# Changing a minibinder against a DUF1653 protein

The target is a DUF1653 domain-containing protein from Clostridiaceae.

Target sequence: MDRTIKPGRYRHFKGNWYVVEGTATHTETEELLVIYSPEDKEKRLFARPLTMFIEAVPDGKENPTGQARRFMHEDEV

Starting binder sequence: SSVEELKEQLFELAQKLLEIIFSGGNNGKIPSELINKATDAYQDVMDVLDSDNPEELEKAKNRAQKVLKEVAKS

In silico complex, binder last:
């Protein structure tokens, strides 16, 4: 599964913004990981499986922004 | 600060949860219900990692620790 993710600014459904740098392949599991960091805070790179990064906000989860996906690119917000 | 200590603990918990999600489901040794709980707890942790609210961080930590304890007993 070769899915790419558009680099740039993404809003998390709780309202915080992040910068996505791109993806990396986990050498042990071969999973694609999204590499991202908080915008305007202490810069620390996070890695999250692509499938979990792009999923819809689960039903019943508190969703202050009301957005459909866990992270949404700024062009879609 | 207590917030930074909580974040470091959350990173450790997230790593353990992710290992369960991707490795522990192999061979069917961990019940699927526990795998689902681990996935939910992992996502809770990752959703709050840049929060400055210790109550939010503590809630995610407690849920993650409870799931890890349940997995250890399974």
């Amino acid at each position: 599964m070769d899915r790419t993710i558009k680099p740039g600014r993404y809003r998390h459904f709780k309202g915080n913004w992040y910068v996505v740098e791109g993806t990396a392949t986990h050498t042990e599991t071969e999973e694609l990981l999204v590499i991202y960091s908080p915008e305007d805070k202490e810069k620390r790179l996070f890695a999250r499986p692509l499938t979990m990064f792009i999923e819809a906000v689960p039903d019943g989860k508190e969703n202050p922004t009301g957005q459909a996906r866990r992270f949404m690119h700024e062009d879609e917000v | 600060s207590s917030v930074e200590e909580l974040k470091e603990q959350l990173f450790e918990l997230a790593q353990k949860l992710l290992e369960i999600i991707f490795s522990g489901g192999n061979n069917g040794k961990i019940p699927s219900e526990l795998i689902n709980k681990a996935t939910d707890a992992y996502q809770d942790v990752m959703d709050v990692l840049d929060s400055d609210n210790p109550e939010e961080l503590e809630k995610a930590k407690n849920r993650a620790q409870k799931v890890l304890k349940e997995v250890a007993k399974s």

All structures and binding effects described here are predicted by computation, not measured.

## Variant 1

Q: Binder Q43, in helix 2, hydrogen-bonds to target R48 and E55 and rests against M52 and R70. What does Q43S do?

A: Predicted affinity is lower, so the starting design stays. Serine makes only a backbone hydrogen bond with target R48, and is probably too short to reach glutamine's other partners.

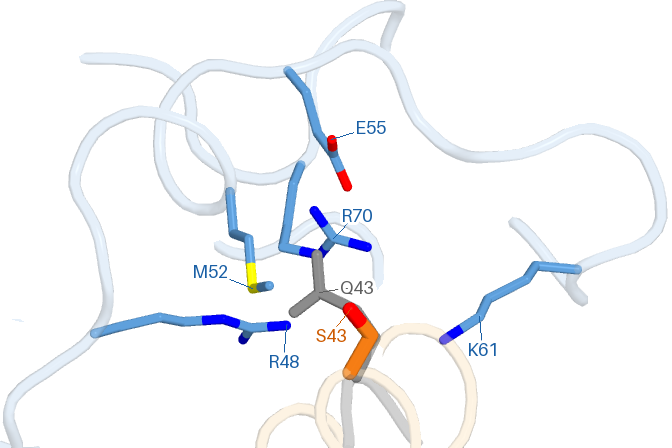
Q43S, with the old side chain gray, the new one orange, and target R48, M52, E55 and R70 blue. These views use one predicted model apiece and draw its polar contacts as dashes; the discussion ignores those that don't recur across predictions.

## Variant 2

Q: Binder S23, in helix 1, has no lasting contact with the target. How does S23Y fare?

A: It comes out ahead in the prediction and becomes the best design so far. Tyrosine hydrogen-bonds to target E28 and lies against T29, suggesting that its length brings this loop within reach. Binder L18 also gains contact with target P49, and binder F22 with target H26 and T29, while binder L49 leaves target F46.

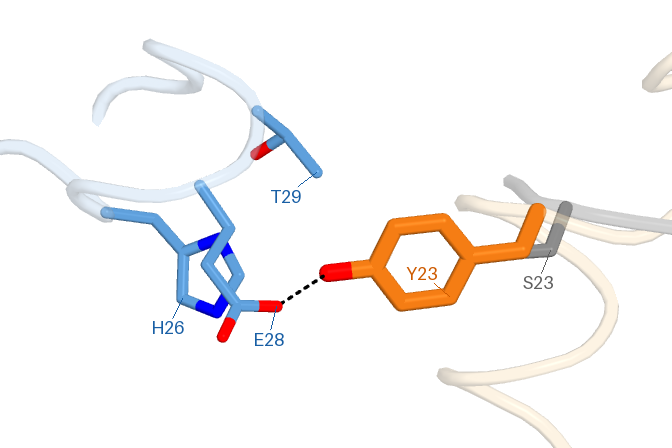
S23Y beside target H26, E28 and T29.

## Variant 3

Q: Binder E8 forms a salt bridge with target R44, and binder Y42 touches target P49 and M52. Binder D47, in helix 2, hydrogen-bonds to target H12, touches F13 and forms salt bridges with R48, K61 and R70. What follows from E8Y/Y42F/D47S?

A: Predicted affinity is far lower, and the changes are dropped. The binder cannot be placed reliably on the target. Removing D47's charge from a positive cluster is a plausible cause, but the changes' effects cannot be separated.

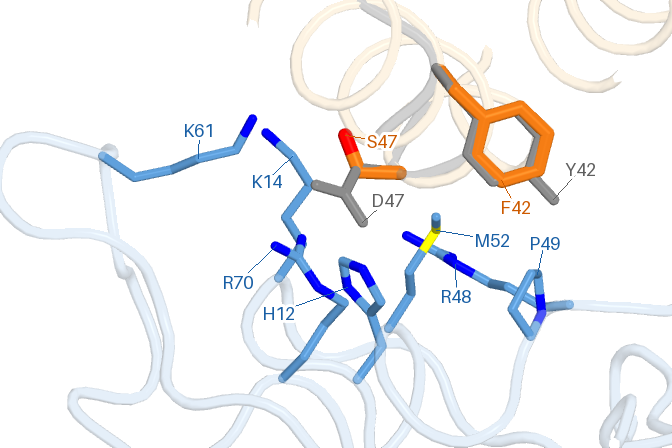
D47S and Y42F laid onto the earlier pose, with target H12, R48, P49, M52, K61 and R70.

## Variant 4

Q: Binder T39, in helix 2, only grazes target M52. Does T39D matter?

A: The variant comes out far behind in the prediction. Aspartate also just brushes M52, but binder L18 loses target P49, binder F22 loses target H26, and binder Y23 loses its hydrogen bond to target E28. A charge beside nonpolar methionine may be costly enough to shift the binder.

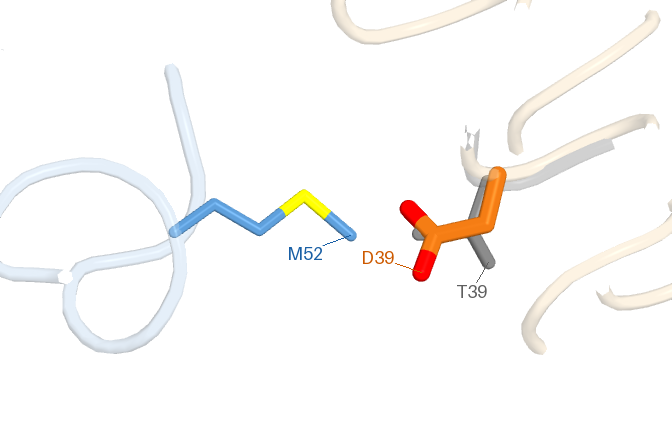
T39D next to target M52.

## Variant 5

Q: Binder F22, in helix 1, sits against target H26, T29, E31 and P49. What happens with F22L?

A: Predicted affinity is about the same, and the change is not kept. Leucine retains only H26 and E31, while binder Y23 settles against target E28 and binder Y42 against target R48. These gains may offset the missing ring.

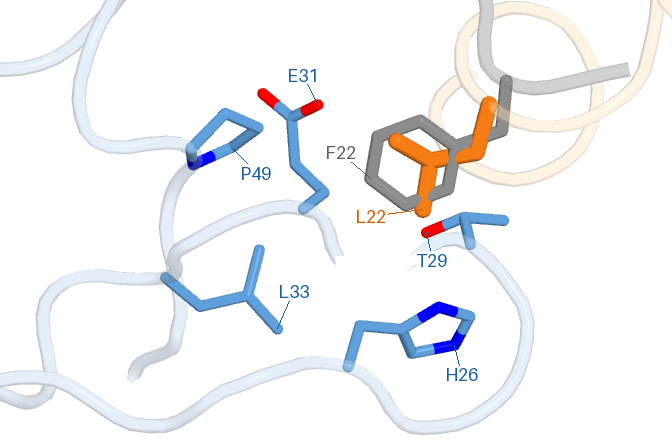
F22L among target H26, T29, E31 and P49.

## Variant 6

Q: Binder A14, in helix 1, has no stable target contact. Binder F22 touches target H26, T29, E31 and P49, and binder Q43 engages target R48, M52, E55 and R70. How does A14S/F22L/Q43S compare?

A: Predicted affinity is higher, and all three changes join S23Y in the best design so far. S14 finds no steady partner, L22 touches target H26 and E31, and S43 hydrogen-bonds to target R48. Binder Y23 gains packing against target H26 and E28, and binder T39 against target M52, while binder Y42 loses target P49. Neither F22L nor Q43S helps when tried separately, and the contacts do not single out a cause.

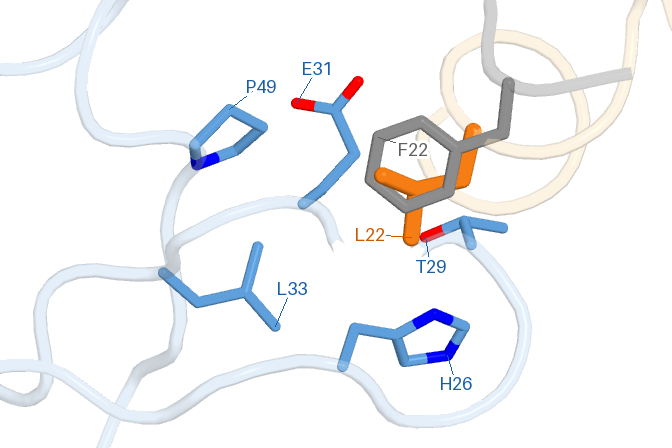
The F22L change of this variant, with target H26, T29, E31 and P49.

## Variant 7

Q: Binder D44, in helix 2, forms a salt bridge with target K61. What is the effect of D44P?

A: It comes out far behind the best design so far in the prediction. Proline scarcely reaches K61 and has no charge to pair with it. Lacking a backbone amide hydrogen, it probably also distorts the helix that carries binder D47.

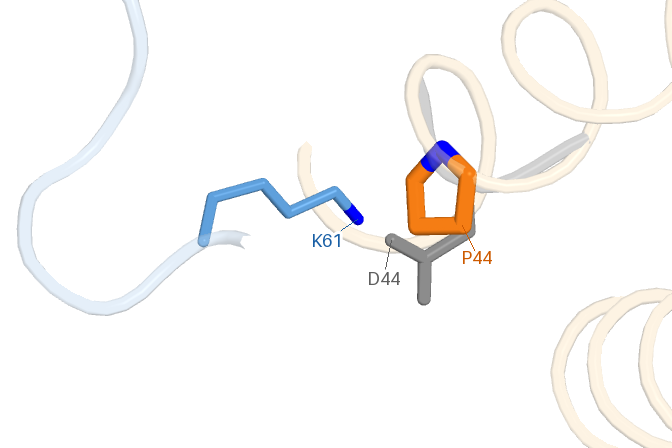
D44P near target K61.

## Variant 8

Q: Binder L22 lies against target H26 and E31. How does L22K fare?

A: Predicted affinity is much lower. Lysine forms a salt bridge with target E31 and touches T29, but both it and binder Y23 lose target H26, and binder F11 loses target R44 and F46. The new charge pair apparently cannot repay the lost packing.

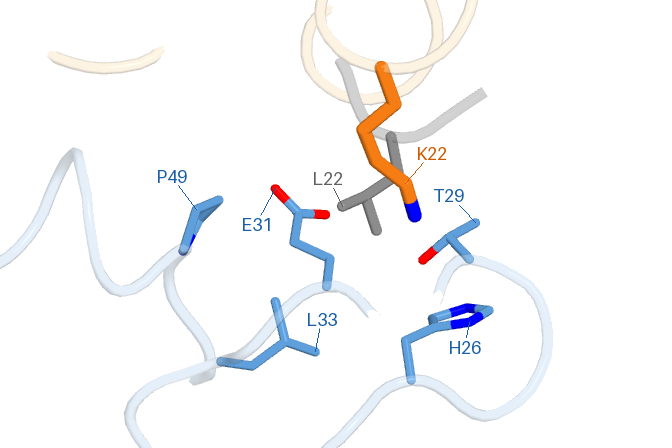
L22K with target H26, T29 and E31.

## Variant 9

Q: Binder E8, in helix 1, pairs its charge with target R44. What does E8L do?

A: In the prediction, it comes out behind. Leucine makes no consistent target contact, so the missing salt bridge is the likely cost.

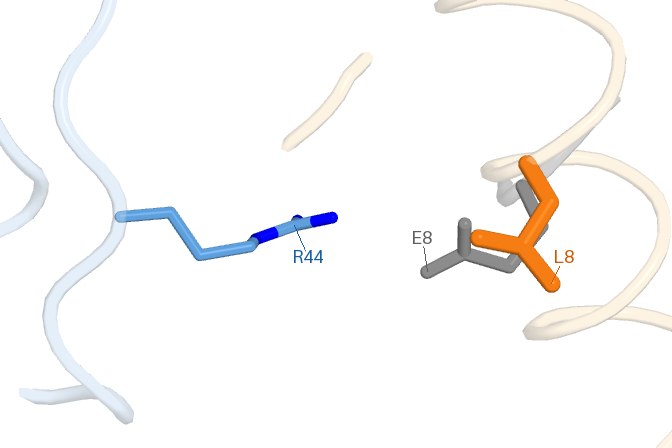
E8L near target R44.

## Variant 10

Q: Binder F11, in helix 1, rests on target R44 and F46. What happens with F11E?

A: The result is a far lower predicted affinity. Glutamate forms a salt bridge with R44, but binder E8 loses its own. Binder I21 also leaves target M52, and binder Y42 leaves target R48. The change seems to trade one salt bridge for another while giving up aromatic packing.

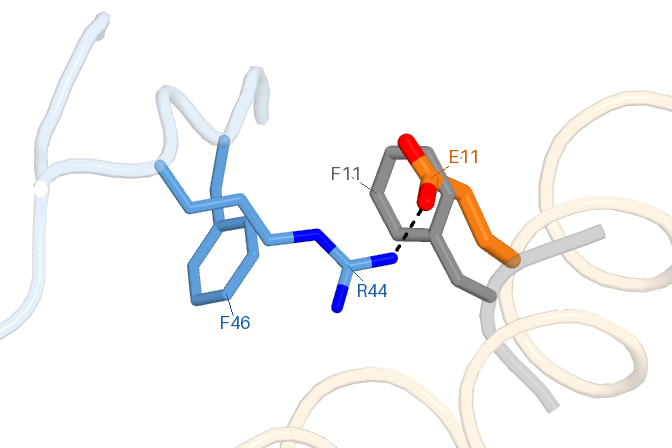
F11E beside target R44 and F46.

## Variant 11

Q: Binder K7, in helix 1, lies near the like charge of target K41. Binder E8 pairs with target R44, and binder L22 touches target H26 and E31. How does K7E/E8D/L22Y compare?

A: This combination comes out far behind in the prediction. E7 only skims target K41 and R44, D8 keeps the salt bridge, and Y22 touches target T29 and E31. As with L22K, binder F11 loses its packing and binder Y23 loses target H26. That resemblance points to position 22, though it does not isolate it.

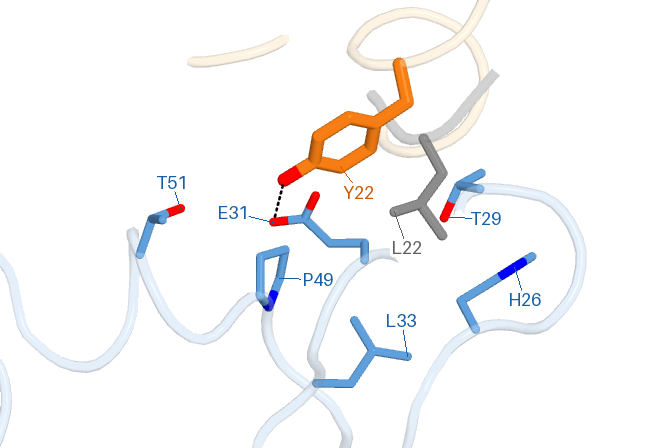
L22Y among target H26, T29, E31 and P49.

## Variant 12

Q: Binder D47 hydrogen-bonds to target H12, touches F13 and forms salt bridges with K61 and R70. What follows from D47V?

A: Predicted affinity is far lower, and no dependable bound arrangement emerges. Valine is close to aspartate in size, so the lost charge and hydrogen bond probably matter most.

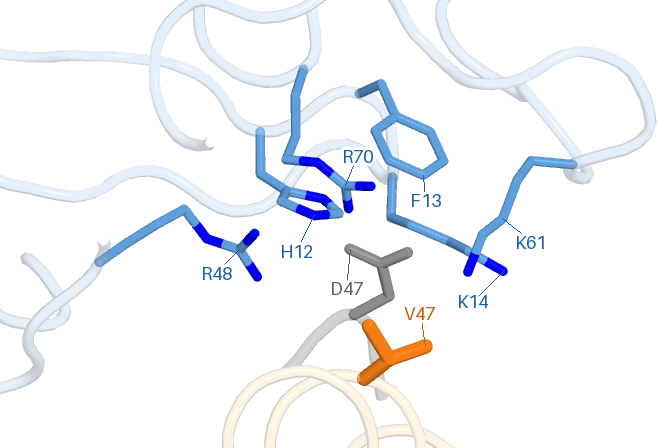
D47V with target H12, F13, K61 and R70.

## Variant 13

Q: Binder K7 is near target K41, binder S43 hydrogen-bonds to target R48, and binder D47 engages target H12, F13, K61 and R70. What does K7Q/S43Y/D47Y do?

A: It comes out far behind in the prediction, with the binder's placement uncertain. Losing the aspartate may be enough, although the bulky tyrosines could also crowd the interface.

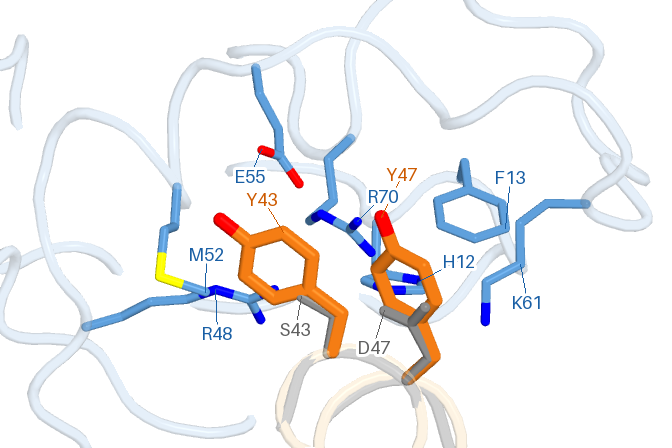
D47Y and S43Y laid onto the earlier pose, with target H12, R48, M52, K61 and R70.

## Variant 14

Q: Binder I21 touches target M52, binder L22 touches target H26 and E31, and binder Y42 touches target R48 and M52. How does I21M/L22R/Y42R fare?

A: Its predicted affinity is much lower, and the complex is too uncertain for contacts to be read. The arginines may put charge where packing is needed, with one close to positive target R48, but no single change can be blamed.

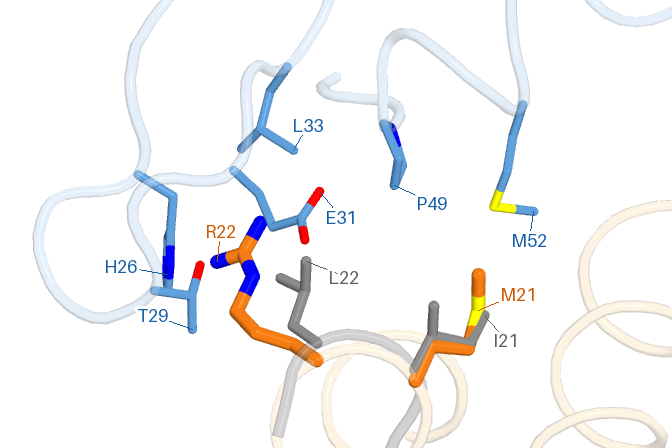
L22R and I21M laid onto the earlier pose, with target H26, E31, P49 and M52.

## Variant 15

Q: Binder D47 sits among target H12, F13, K61 and R70. What is the effect of D47A?

A: Predicted affinity is far lower, with no trustworthy placement of the binder. Alanine is small and suits helices, so crowding or helix strain is unlikely. The site appears to need the carboxylate itself.

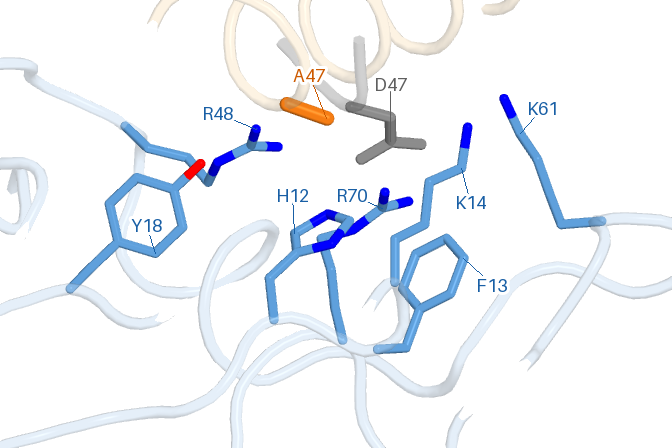
D47A with target H12, F13, K61 and R70.

## Variant 16

Q: Binder L18, in helix 1, touches target P49, and binder L22 touches target H26 and E31. Binder D50, in a loop, touches target N16 and makes a backbone hydrogen bond with K41. What happens with L18V/L22F/D50L?

A: The variant comes out far behind in the prediction. V18 has no steady partner, F22 spreads over target H26, T29, E31, L33 and P49, and L50 meets target N16, Y18 and P38. Binder I21 loses target M52, and binder Y23 loses target H26. Helix 1 may sit less well, though the cause is not isolated.

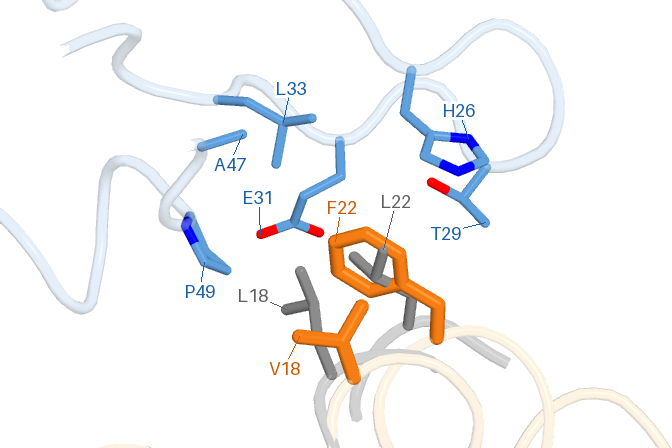
L22F and L18V with target H26, T29, E31, L33 and P49.

## Variant 17

Q: Binder D50 rests against target N16 and has a backbone hydrogen bond with target K41. What does D50V do alone?

A: Predicted affinity is higher, and the change is kept. Valine gives up the hydrogen bond but nestles against target N16, Y18 and P38, and binder K7 no longer sits near target K41. A nonpolar side chain probably suits the tyrosine and proline rings. Leucine reaches the same residues in variant 16, which suggests that the accompanying changes cause that loss.

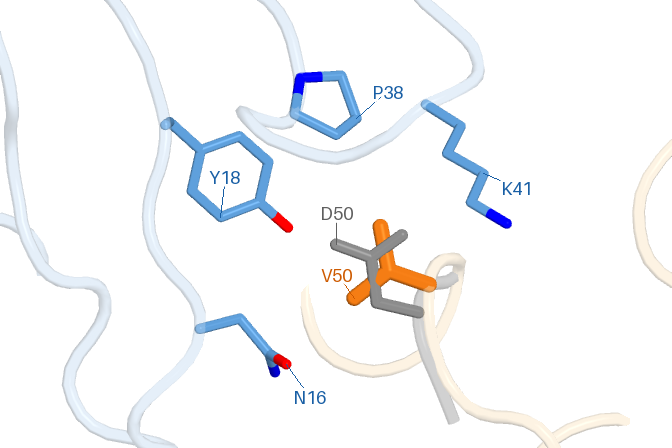
D50V beside target N16, Y18, P38 and K41.

## The final design

The best design overall carries A14S/F22L/S23Y/Q43S/D50V. Its predicted affinity is far higher than the starting design's, and its interface is modelled with confidence.

Final binder sequence: SSVEELKEQLFELSQKLLEIILYGGNNGKIPSELINKATDAYSDVMDVLVSDNPEELEKAKNRAQKVLKEVAKS

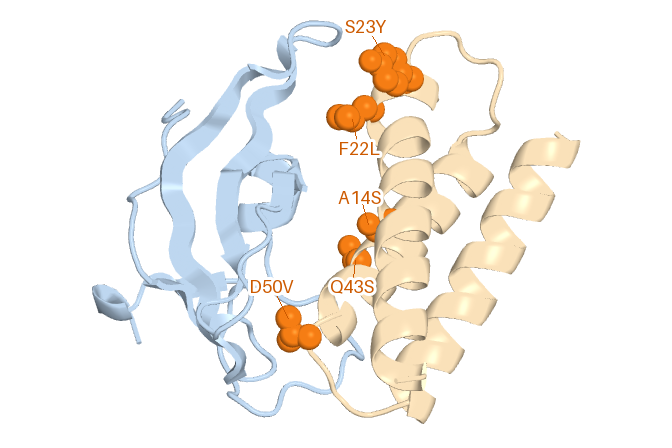
The final complex, with the target pale blue, the binder pale orange, and side chains that differ from the start as orange spheres.

## What this target wants from a binder

The predictions most clearly favor aspartate at binder position 47, facing target H12, K61 and R70. Binder D44 adds a salt bridge to target K61, and serine at binder position 43 can serve target R48, though it comes out ahead only in combination. Glutamate is preferred to leucine at binder position 8, although its salt bridge is not among the final contacts.

Elsewhere, the predictions favor uncharged packing. Binder F11 covers target R44 and F46, binder L18 meets target P49, and binder I21, T39 and Y42 surround target M52. Binder position 22 suits leucine or phenylalanine against target H26 and E31, position 23 suits tyrosine reaching target E28 and T29, and position 50 suits valine against target Y18 and P38.

In the binder, the predictions argue against replacing D47, putting proline at position 44, or adding charge at positions 11, 22 or 39, even where a new salt bridge can form.